# A helical minibinder against the addiction module toxin RelE

The binder covers a surface of the addiction module toxin RelE formed mainly by one helix and the loop that follows it. The helix is basic at its start and acidic at its end, with leucines and isoleucines along its length, while the loop presents lysines, a proline and a phenylalanine.

Target sequence: MRKIVIVDKRAQKELSRFPRPIQLKFRSLFEILEIDGILKKPFAKKLTNQGQLFEIRVKYQGEWRAIYAYWKHYHILILSAFAKKAQKTPEKELTKAKQRLSNYQGIL

The minibinder has 84 residues, arranged as two helices joined by a loop.

Starting sequence: SAELRARLRSSQEMVGIVFALKQDMADQRAANIGKLLKKIEDDDGPSGGATIEEIFRDFVGSLERLLPRLEARIARLKAAIAAQ

A model of the two together, with the target as the first chain:
Amino acid sequence: MRKIVIVDKRAQKELSRFPRPIQLKFRSLFEILEIDGILKKPFAKKLTNQGQLFEIRVKYQGEWRAIYAYWKHYHILILSAFAKKAQKTPEKELTKAKQRLSNYQGIL
Amino acid sequence: SAELRARLRSSQEMVGIVFALKQDMADQRAANIGKLLKKIEDDDGPSGGATIEEIFRDFVGSLERLLPRLEARIARLKAAIAAQ
């Protein structure tokens, strides 16, 4: 099912600091999300106990992540992006994504 | 305009990324054929999840759907730049 991907301006800024090949890989995955409406494991996964948050994964000279959520009926919000250095998503990045999501939902 | 040319360059770079990802998936599929079969054999529940083979095939299909979208965008951007 086709969706519309919206990249939060702050997430776009975070993505822009990644190496160019990684930025292009994320853009390709965002367009696949628009075309298919979903990314399956291992390219994305739902973040356990984090509400409606999902994580896109890019492996290319390191590990890179983008956090996204479905919003309204036809939208996908890209909320944050970061380099992953440990096995666990940093709490700071989860908090950031949740705060940005609440702004779209009108809860702050 | 500088914005149209930047968008054209990015779209052209994305085509290269699509071909690289397709090649990576083909290589991983070929290298992991035994693991793909083992995954199916290890799934002994009443219904299994997607096999590794299905996952790779689905992602390559997604890339194949993306490629014509990028090529159409490149053609439109070239036409828009030429009309400037």

All structures and effects on binding described here are computed, not measured, and reflect a model's assessment of the interface. Each mutant is built from and compared with the working design, meaning the best design up to that point.

## Along the target helix

The first mutant carries leucine in place of Glu13 and glutamate in place of Phe59, and it ranks far lower than the starting design. On the binder's first helix, Glu13 forms a salt bridge with target Arg20 and rests against Leu24. On its second, Phe59 sits among target Leu29, Ile32 and Phe43. The mutant cannot be placed reliably on RelE. Either losing the charge pair or pushing a carboxylate into a hydrophobic patch could be responsible.

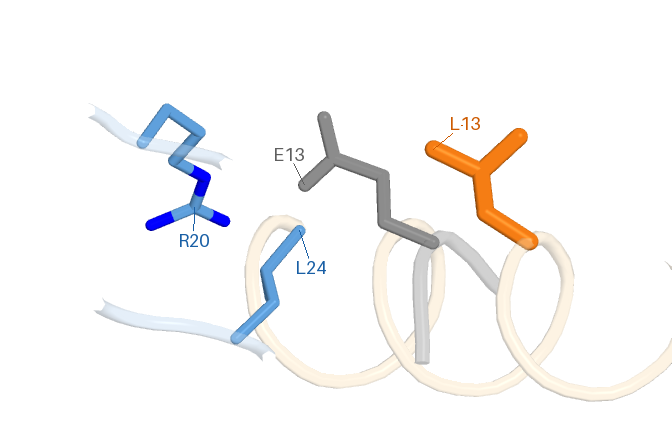
Leucine (orange) in place of Glu13 (gray), overlaid on the earlier pose, with target Arg20 and Leu24 (blue). Each close-up shows one of several predicted models, with close polar atoms joined by dashes; the text goes by what most predictions agree on, which may be fewer bonds.

Phenylalanine in place of Ile55, together with proline in place of Arg65, is expected to hurt greatly. Both lie in the second helix, where Ile55 grazes the target loop and Arg65 contacts target Ile35 and pairs with Asp36. No dependable complex emerges. Proline removes the charge and probably disturbs the helix, so the pair says little about phenylalanine itself.

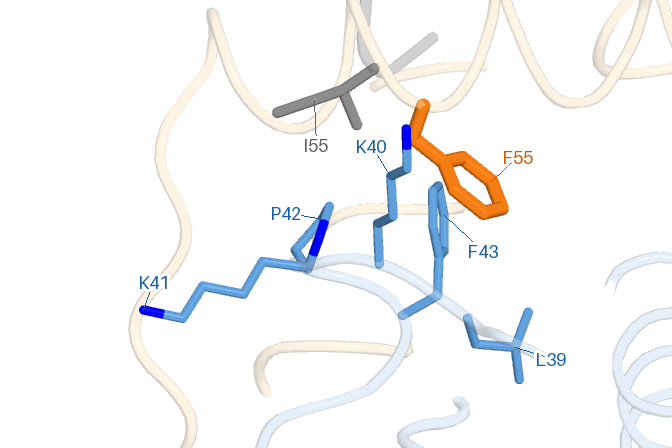
Phenylalanine in place of Ile55, overlaid on the earlier pose, with target Leu39 through Phe43.

With alanine in place of Arg65 and glutamate in place of Leu70, the design ranks much lower. Ala65 keeps neither of the arginine's contacts. Further along the second helix, Glu70 gains a salt bridge to target Arg27 but brings its negative charge close to target Glu31, which the leucine only brushes. Binder Arg69 also loses its bridge to Glu31. The disruption around the target's acidic residues seems to outweigh the new pairing.

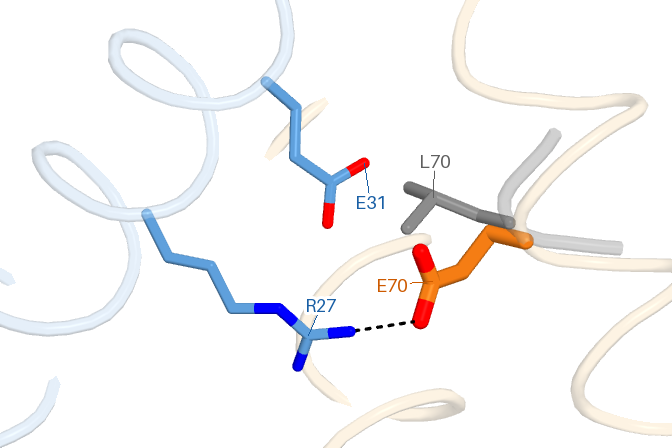
Glutamate in place of Leu70, with target Arg27 and Glu31.

Glutamate in place of Ser10 and arginine in place of Leu70 leave the ranking about level. On the first helix, the serine's hydrogen bonds to target Arg20 and Arg27 become salt bridges, while Arg70 pairs with target Glu31 and hydrogen-bonds to Ser28. These charges suit their surroundings, but binder Arg65 and Leu66 both lose their packing against target Ile35, which may offset the gains. The starting design is retained.

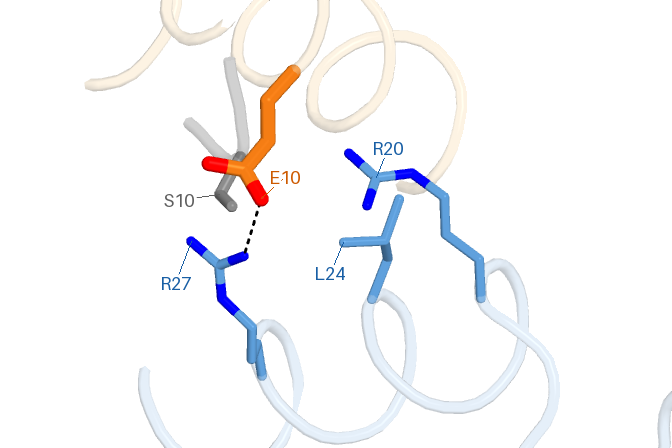
Glutamate in place of Ser10, with target Arg20, Leu24 and Arg27.

A mutant with leucine in place of Met14 and asparagine in place of Asp58 ranks far lower. In the first helix, Leu14 keeps the methionine's contacts with target Arg27 and Ser28 and trades Glu31 for Leu24. In the second, neutral Asn58 only skims target Lys40, with which the aspartate forms a salt bridge. The missing charge is a plausible cause, though its effect cannot be separated from the altered packing.

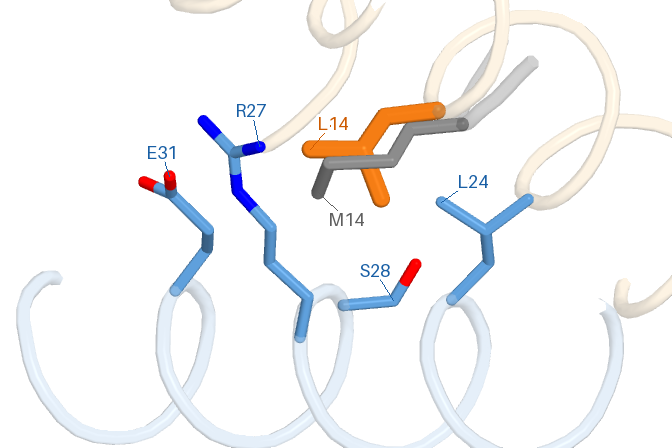
Leucine in place of Met14, with target Leu24, Arg27, Ser28 and Glu31.

Tryptophan in place of Glu13, made alone, is expected to hurt severely. The model no longer finds a convincing placement for the binder. Tryptophan could in principle pack against target Leu24, but it cannot reproduce the salt bridge to Arg20. This isolates position 13 as sensitive and suggests that its charge matters, although the bulk of the ring may contribute.

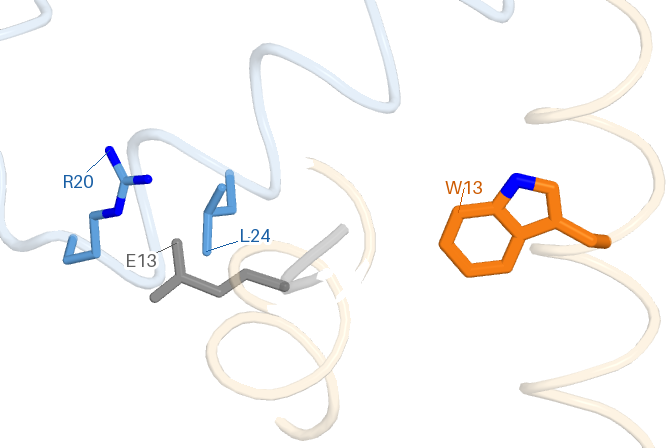
Tryptophan in place of Glu13, overlaid on the earlier pose, with target Arg20 and Leu24.

Combining alanine in place of Ser10 with glutamate in place of Ala50 gives a design that ranks lower. Ala10 gives up the hydrogen bonds to target Arg20 and Arg27 for only glancing contact, and binder Arg69 loses its bridge to target Glu31. Position 50, in the binder loop, has no consistent partner before or after. The contacts thus point toward position 10, without excluding an indirect effect from the loop.

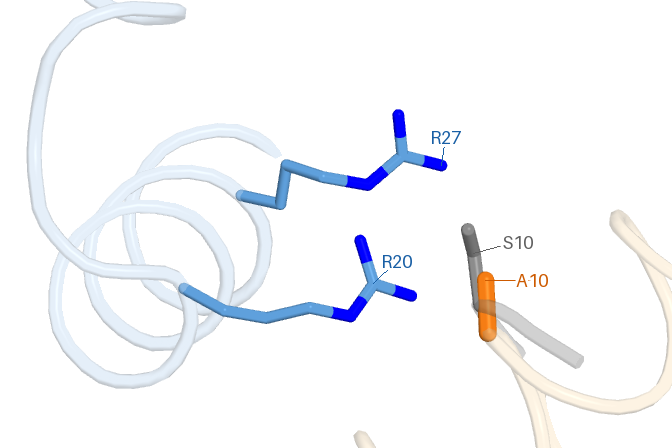
Alanine in place of Ser10, with target Arg20 and Arg27.

## The second helix and its neighbours

Phenylalanine in place of Glu13 and methionine in place of Phe59 together rank far lower. The bridge to target Arg20 is no longer possible, and a flexible chain replaces the ring that lies against target Leu29, Ile32 and Phe43. The resulting pose is uncertain. Because replacing Glu13 can be damaging alone, whether methionine would serve at position 59 remains open.

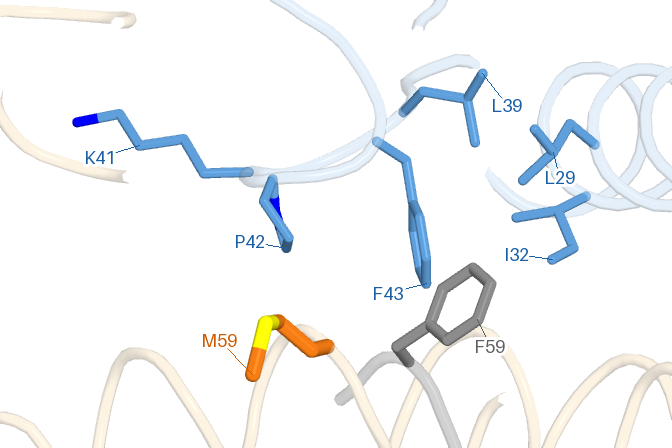
Methionine in place of Phe59, with target residues including Leu29, Ile32 and Phe43.

The next mutant has phenylalanine in place of Leu66 and alanine in place of Arg73, a pair expected to hurt substantially. Leu66 nestles among target Ser28, Glu31, Ile32 and Ile35, and Arg73 forms a salt bridge with Glu31. The mutant has no trustworthy docking. A larger ring may crowd the leucine's site, while alanine cannot supply the bridge.

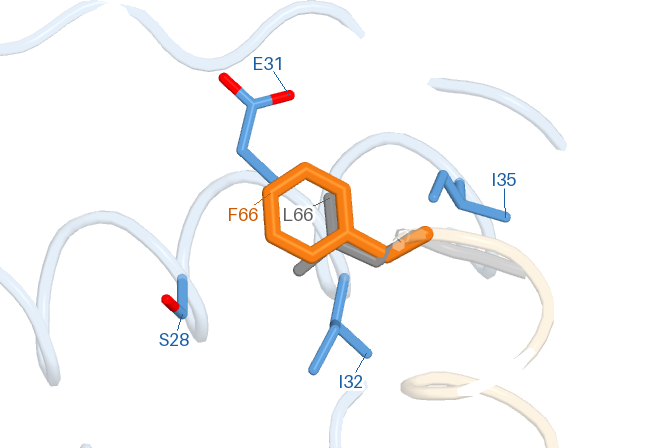
Phenylalanine in place of Leu66, with target Ser28, Glu31, Ile32 and Ile35.

Leucine in place of Ile55, with no other change, ranks higher. Where isoleucine makes only marginal contact with target Lys41, Pro42 and Phe43, leucine packs against Lys40 and Lys41. The binder loop also engages target Lys41, through a backbone hydrogen bond from Glu41 and packing by Ser47. Lysines have long hydrocarbon stems, and moving the side-chain branch one carbon outward probably fits them better. This mutant becomes the working design.

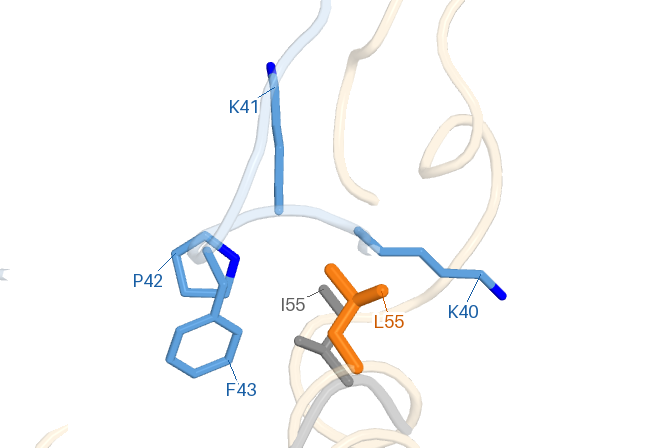
Leucine in place of Ile55, with target Lys40, Lys41, Pro42 and Phe43.

Glutamate in place of Asp58 makes essentially no difference to the ranking. Both acids form a salt bridge with target Lys40, whose flexibility presumably absorbs the extra length. Taken with the asparagine mutant, this suggests that charge matters more than reach here. The working design keeps aspartate.

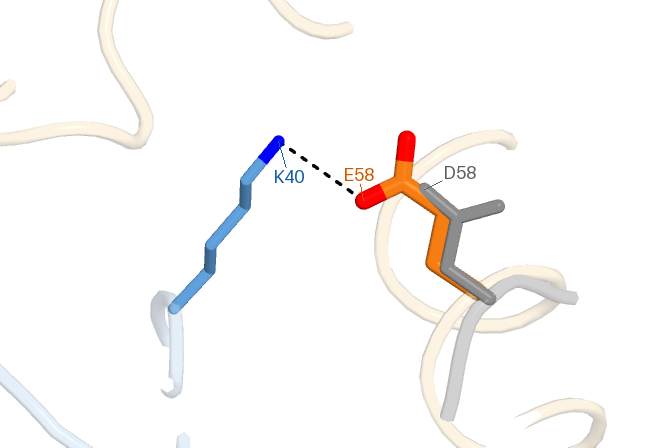
Glutamate in place of Asp58, with target Lys40.

When the binder carries glutamine in place of Leu21 and serine in place of Arg69, it ranks much lower. Leu21, on the first helix, lies against target Lys25. Arg69 bridges to target Glu31 and Glu34 and contacts Ile35, despite sitting near the positive target Arg2. The model cannot settle on a complex, perhaps because serine is too short and uncharged to replace arginine, or because glutamine is a poorer packing partner.

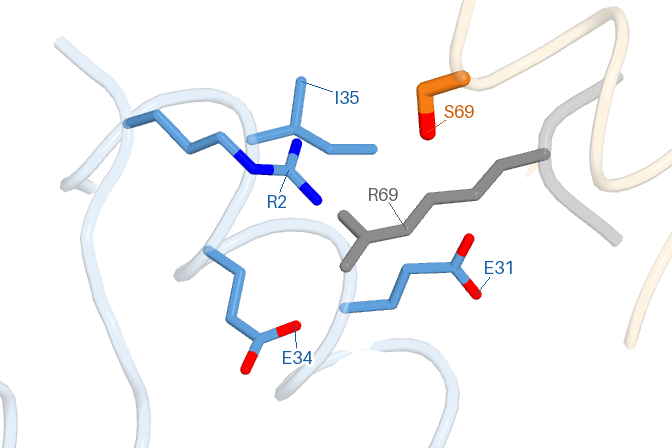
Serine in place of Arg69, with target Arg2, Glu31, Glu34 and Ile35.

Threonine in place of Ser47 plus tyrosine in place of Arg65 is expected to hurt badly. Ser47, in the binder loop, touches target Lys41 and hydrogen-bonds to its backbone, while Arg65 pairs with target Asp36. The mutant's placement is unreliable. Tyrosine forfeits the salt bridge, and threonine's extra methyl group might crowd the loop contact, but neither change is tested alone.

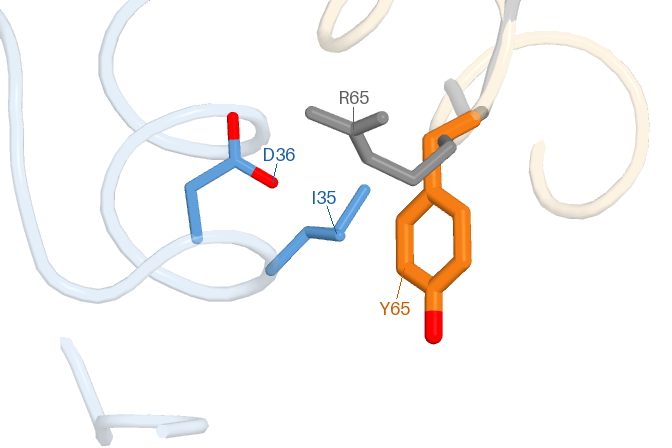
Tyrosine in place of Arg65, overlaid on the earlier pose, with target Ile35 and Asp36.

## The first helix and the loops

A design with leucine in place of Ser10 and glutamate in place of Asp27 ranks higher. Leu10 exchanges the serine's hydrogen bonds for packing against target Arg27, a compensation that alanine may be too small to offer. Position 27 has no persistent target contact with either acid, although nearby binder Met25 gains contact with target Pro42. Glutamate generally favors helices more than aspartate does, so either change could contribute. Both join Leu55 in the working design.

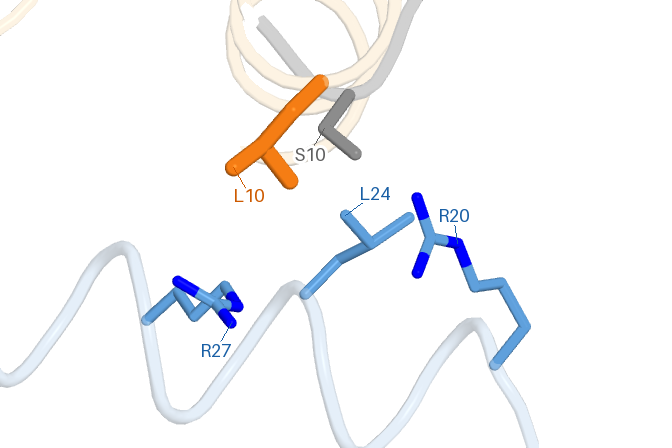
Leucine in place of Ser10, with target Arg20, Leu24 and Arg27.

Glutamate in place of Gln23, paired with tyrosine in place of Gln28, ranks far lower. Both are first-helix positions: Gln23 makes no lasting contact with RelE, and Gln28 rests on target Pro42. The mutant yields no credible pose, and these few contacts do not explain so large a drop.

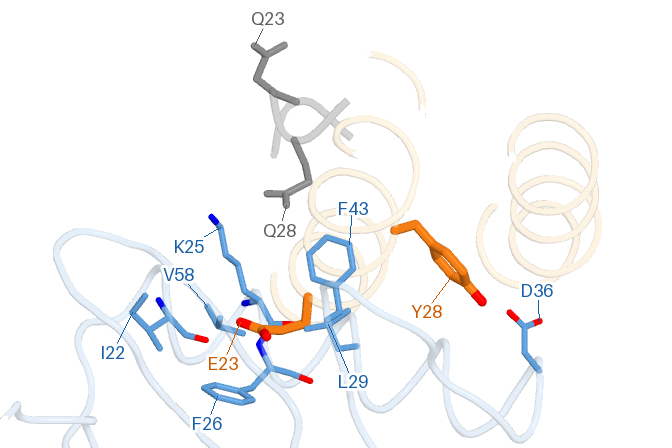
Tyrosine in place of Gln28 and glutamate in place of Gln23, overlaid on the earlier pose, with target residues including Lys25, Leu29 and Phe43.

Methionine in place of Leu21 and tyrosine in place of Arg65 are together expected to hurt a great deal. In the working design, Leu21 contacts both Lys25 and Leu29 of the target, and Arg65 holds target Ile35 and Asp36. The mutant's docking is doubtful. Every mutant lacking Arg65 ranks far lower, which implicates that residue, although each also carries a second change.

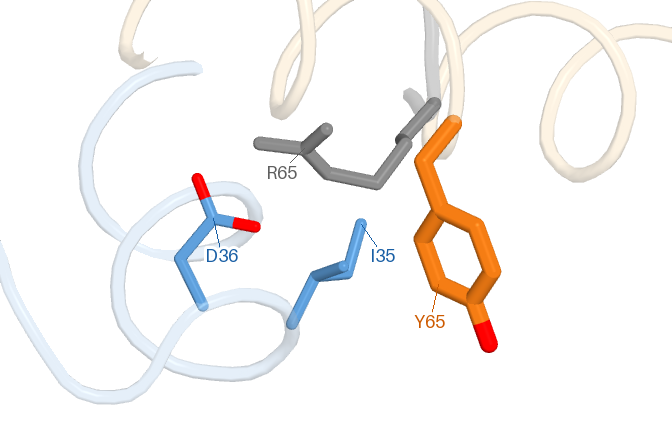
Tyrosine in place of Arg65, superimposed on the earlier pose beside target Ile35 and Asp36.

With glutamate in place of Asp44 and arginine in place of Leu66, the mutant ranks much lower. Asp44, in the binder loop, scarcely reaches target Lys46, whereas Leu66 is closely packed against the target helix, including Ile32 and Ile35. No reliable arrangement is predicted. Introducing a long, charged side chain at that partly hydrophobic site seems the likelier problem, even with target Glu31 close by.

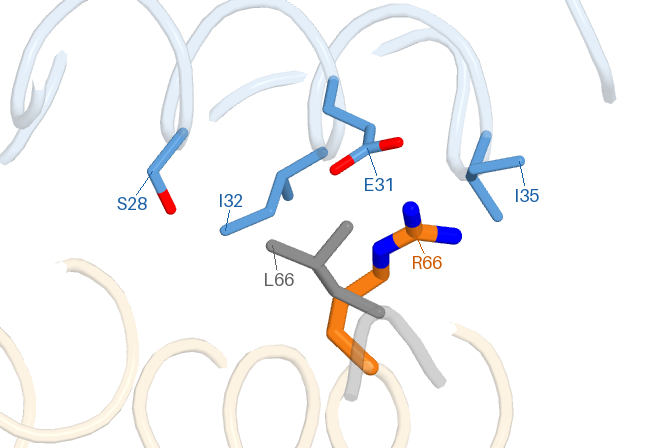
Arginine in place of Leu66, with target Ser28, Glu31, Ile32 and Ile35.

Leucine in place of Glu13, now accompanied by glutamate in place of Asp42, ranks far lower. In the binder loop, Asp42 packs and forms a salt bridge with target Lys41, and glutamate at least preserves that charge. Leu13, by contrast, cannot pair with target Arg20. The pose becomes uncertain, as with every other replacement of Glu13.

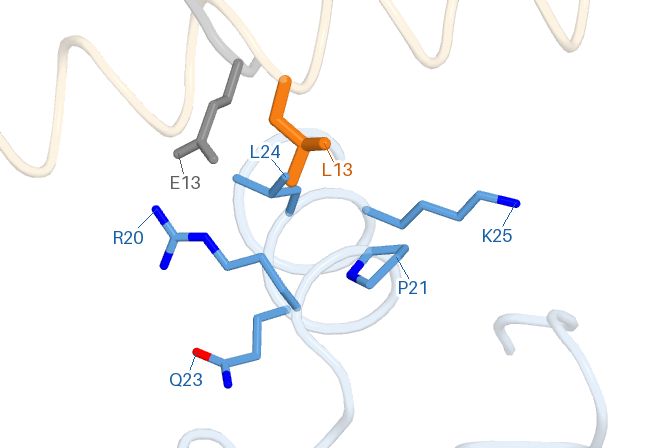
Leucine in place of Glu13, overlaid on the earlier pose, with target residues including Arg20, Pro21 and Leu24.

Tyrosine in place of Gln28, combined with histidine in place of Leu70, is expected to help. Tyr28 retains the contact with target Pro42 and extends it to Lys41, while His70, like leucine, only grazes target Glu31. Binder Met14 shifts from target Glu31 to Leu24, and target Lys41 loses its hydrogen bond with binder Glu41 and its packing with binder Asp42. The ring's broader coverage may explain the gain, but histidine's share is unknown. Since tyrosine is accommodated here, its earlier poor showing probably involves Glu23 or that particular combination. Both changes are kept.

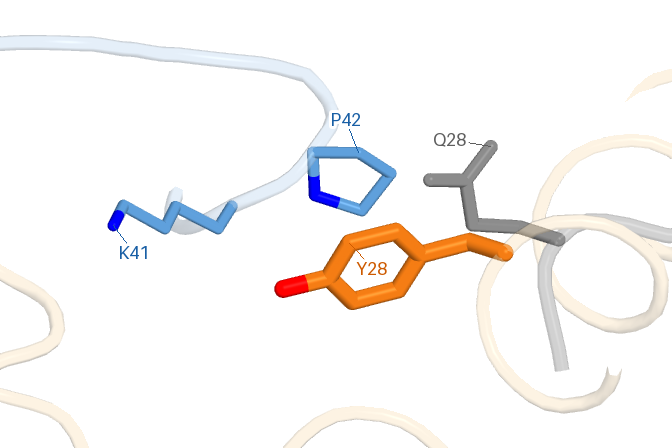
Tyrosine in place of Gln28, with target Lys41 and Pro42.

## The interface as a whole

The best design overall carries Leu10, Glu27, Tyr28, Leu55 and His70. It ranks far higher than the starting design, and its interface is predicted with confidence.

Final sequence: SAELRARLRLSQEMVGIVFALKQDMAEYRAANIGKLLKKIEDDDGPSGGATIEELFRDFVGSLERLLPRHEARIARLKAAIAAQ

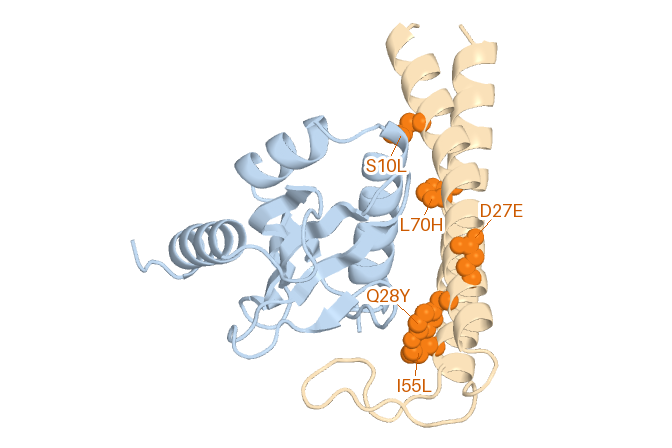
The final complex, with RelE pale blue, the binder pale orange and the side chains that differ from the start as orange spheres.

The predictions favor a binder with a hydrophobic centre and matching charges around it. Binder Met14, Ile17, Leu21, Phe59 and Leu66 cover the strip formed by target Leu24, Leu29 and Ile32. At the basic end, glutamate at binder position 13 pairs with target Arg20, the best-supported charge preference. At the acidic end, binder Arg65 and Arg69 meet target Asp36 and Glu31, respectively. Either acid appears acceptable at binder position 58.

Against the target loop, the predictions favor close packing: leucine at position 55, the only gain traced to a single change, with Met25 and Tyr28 alongside and Ser47 bonding to the target backbone. Binder positions 10 and 70 seem more permissive, accepting leucine and histidine in mutants that rank higher.

The predictions argue against hydrophobic replacements for Glu13. With less certainty, because the changes come in pairs, they also disfavor removing the second helix's interface arginines, placing proline in that helix, adding charge at position 59 or 66, enlarging Leu66, and setting an acid beside target Glu31.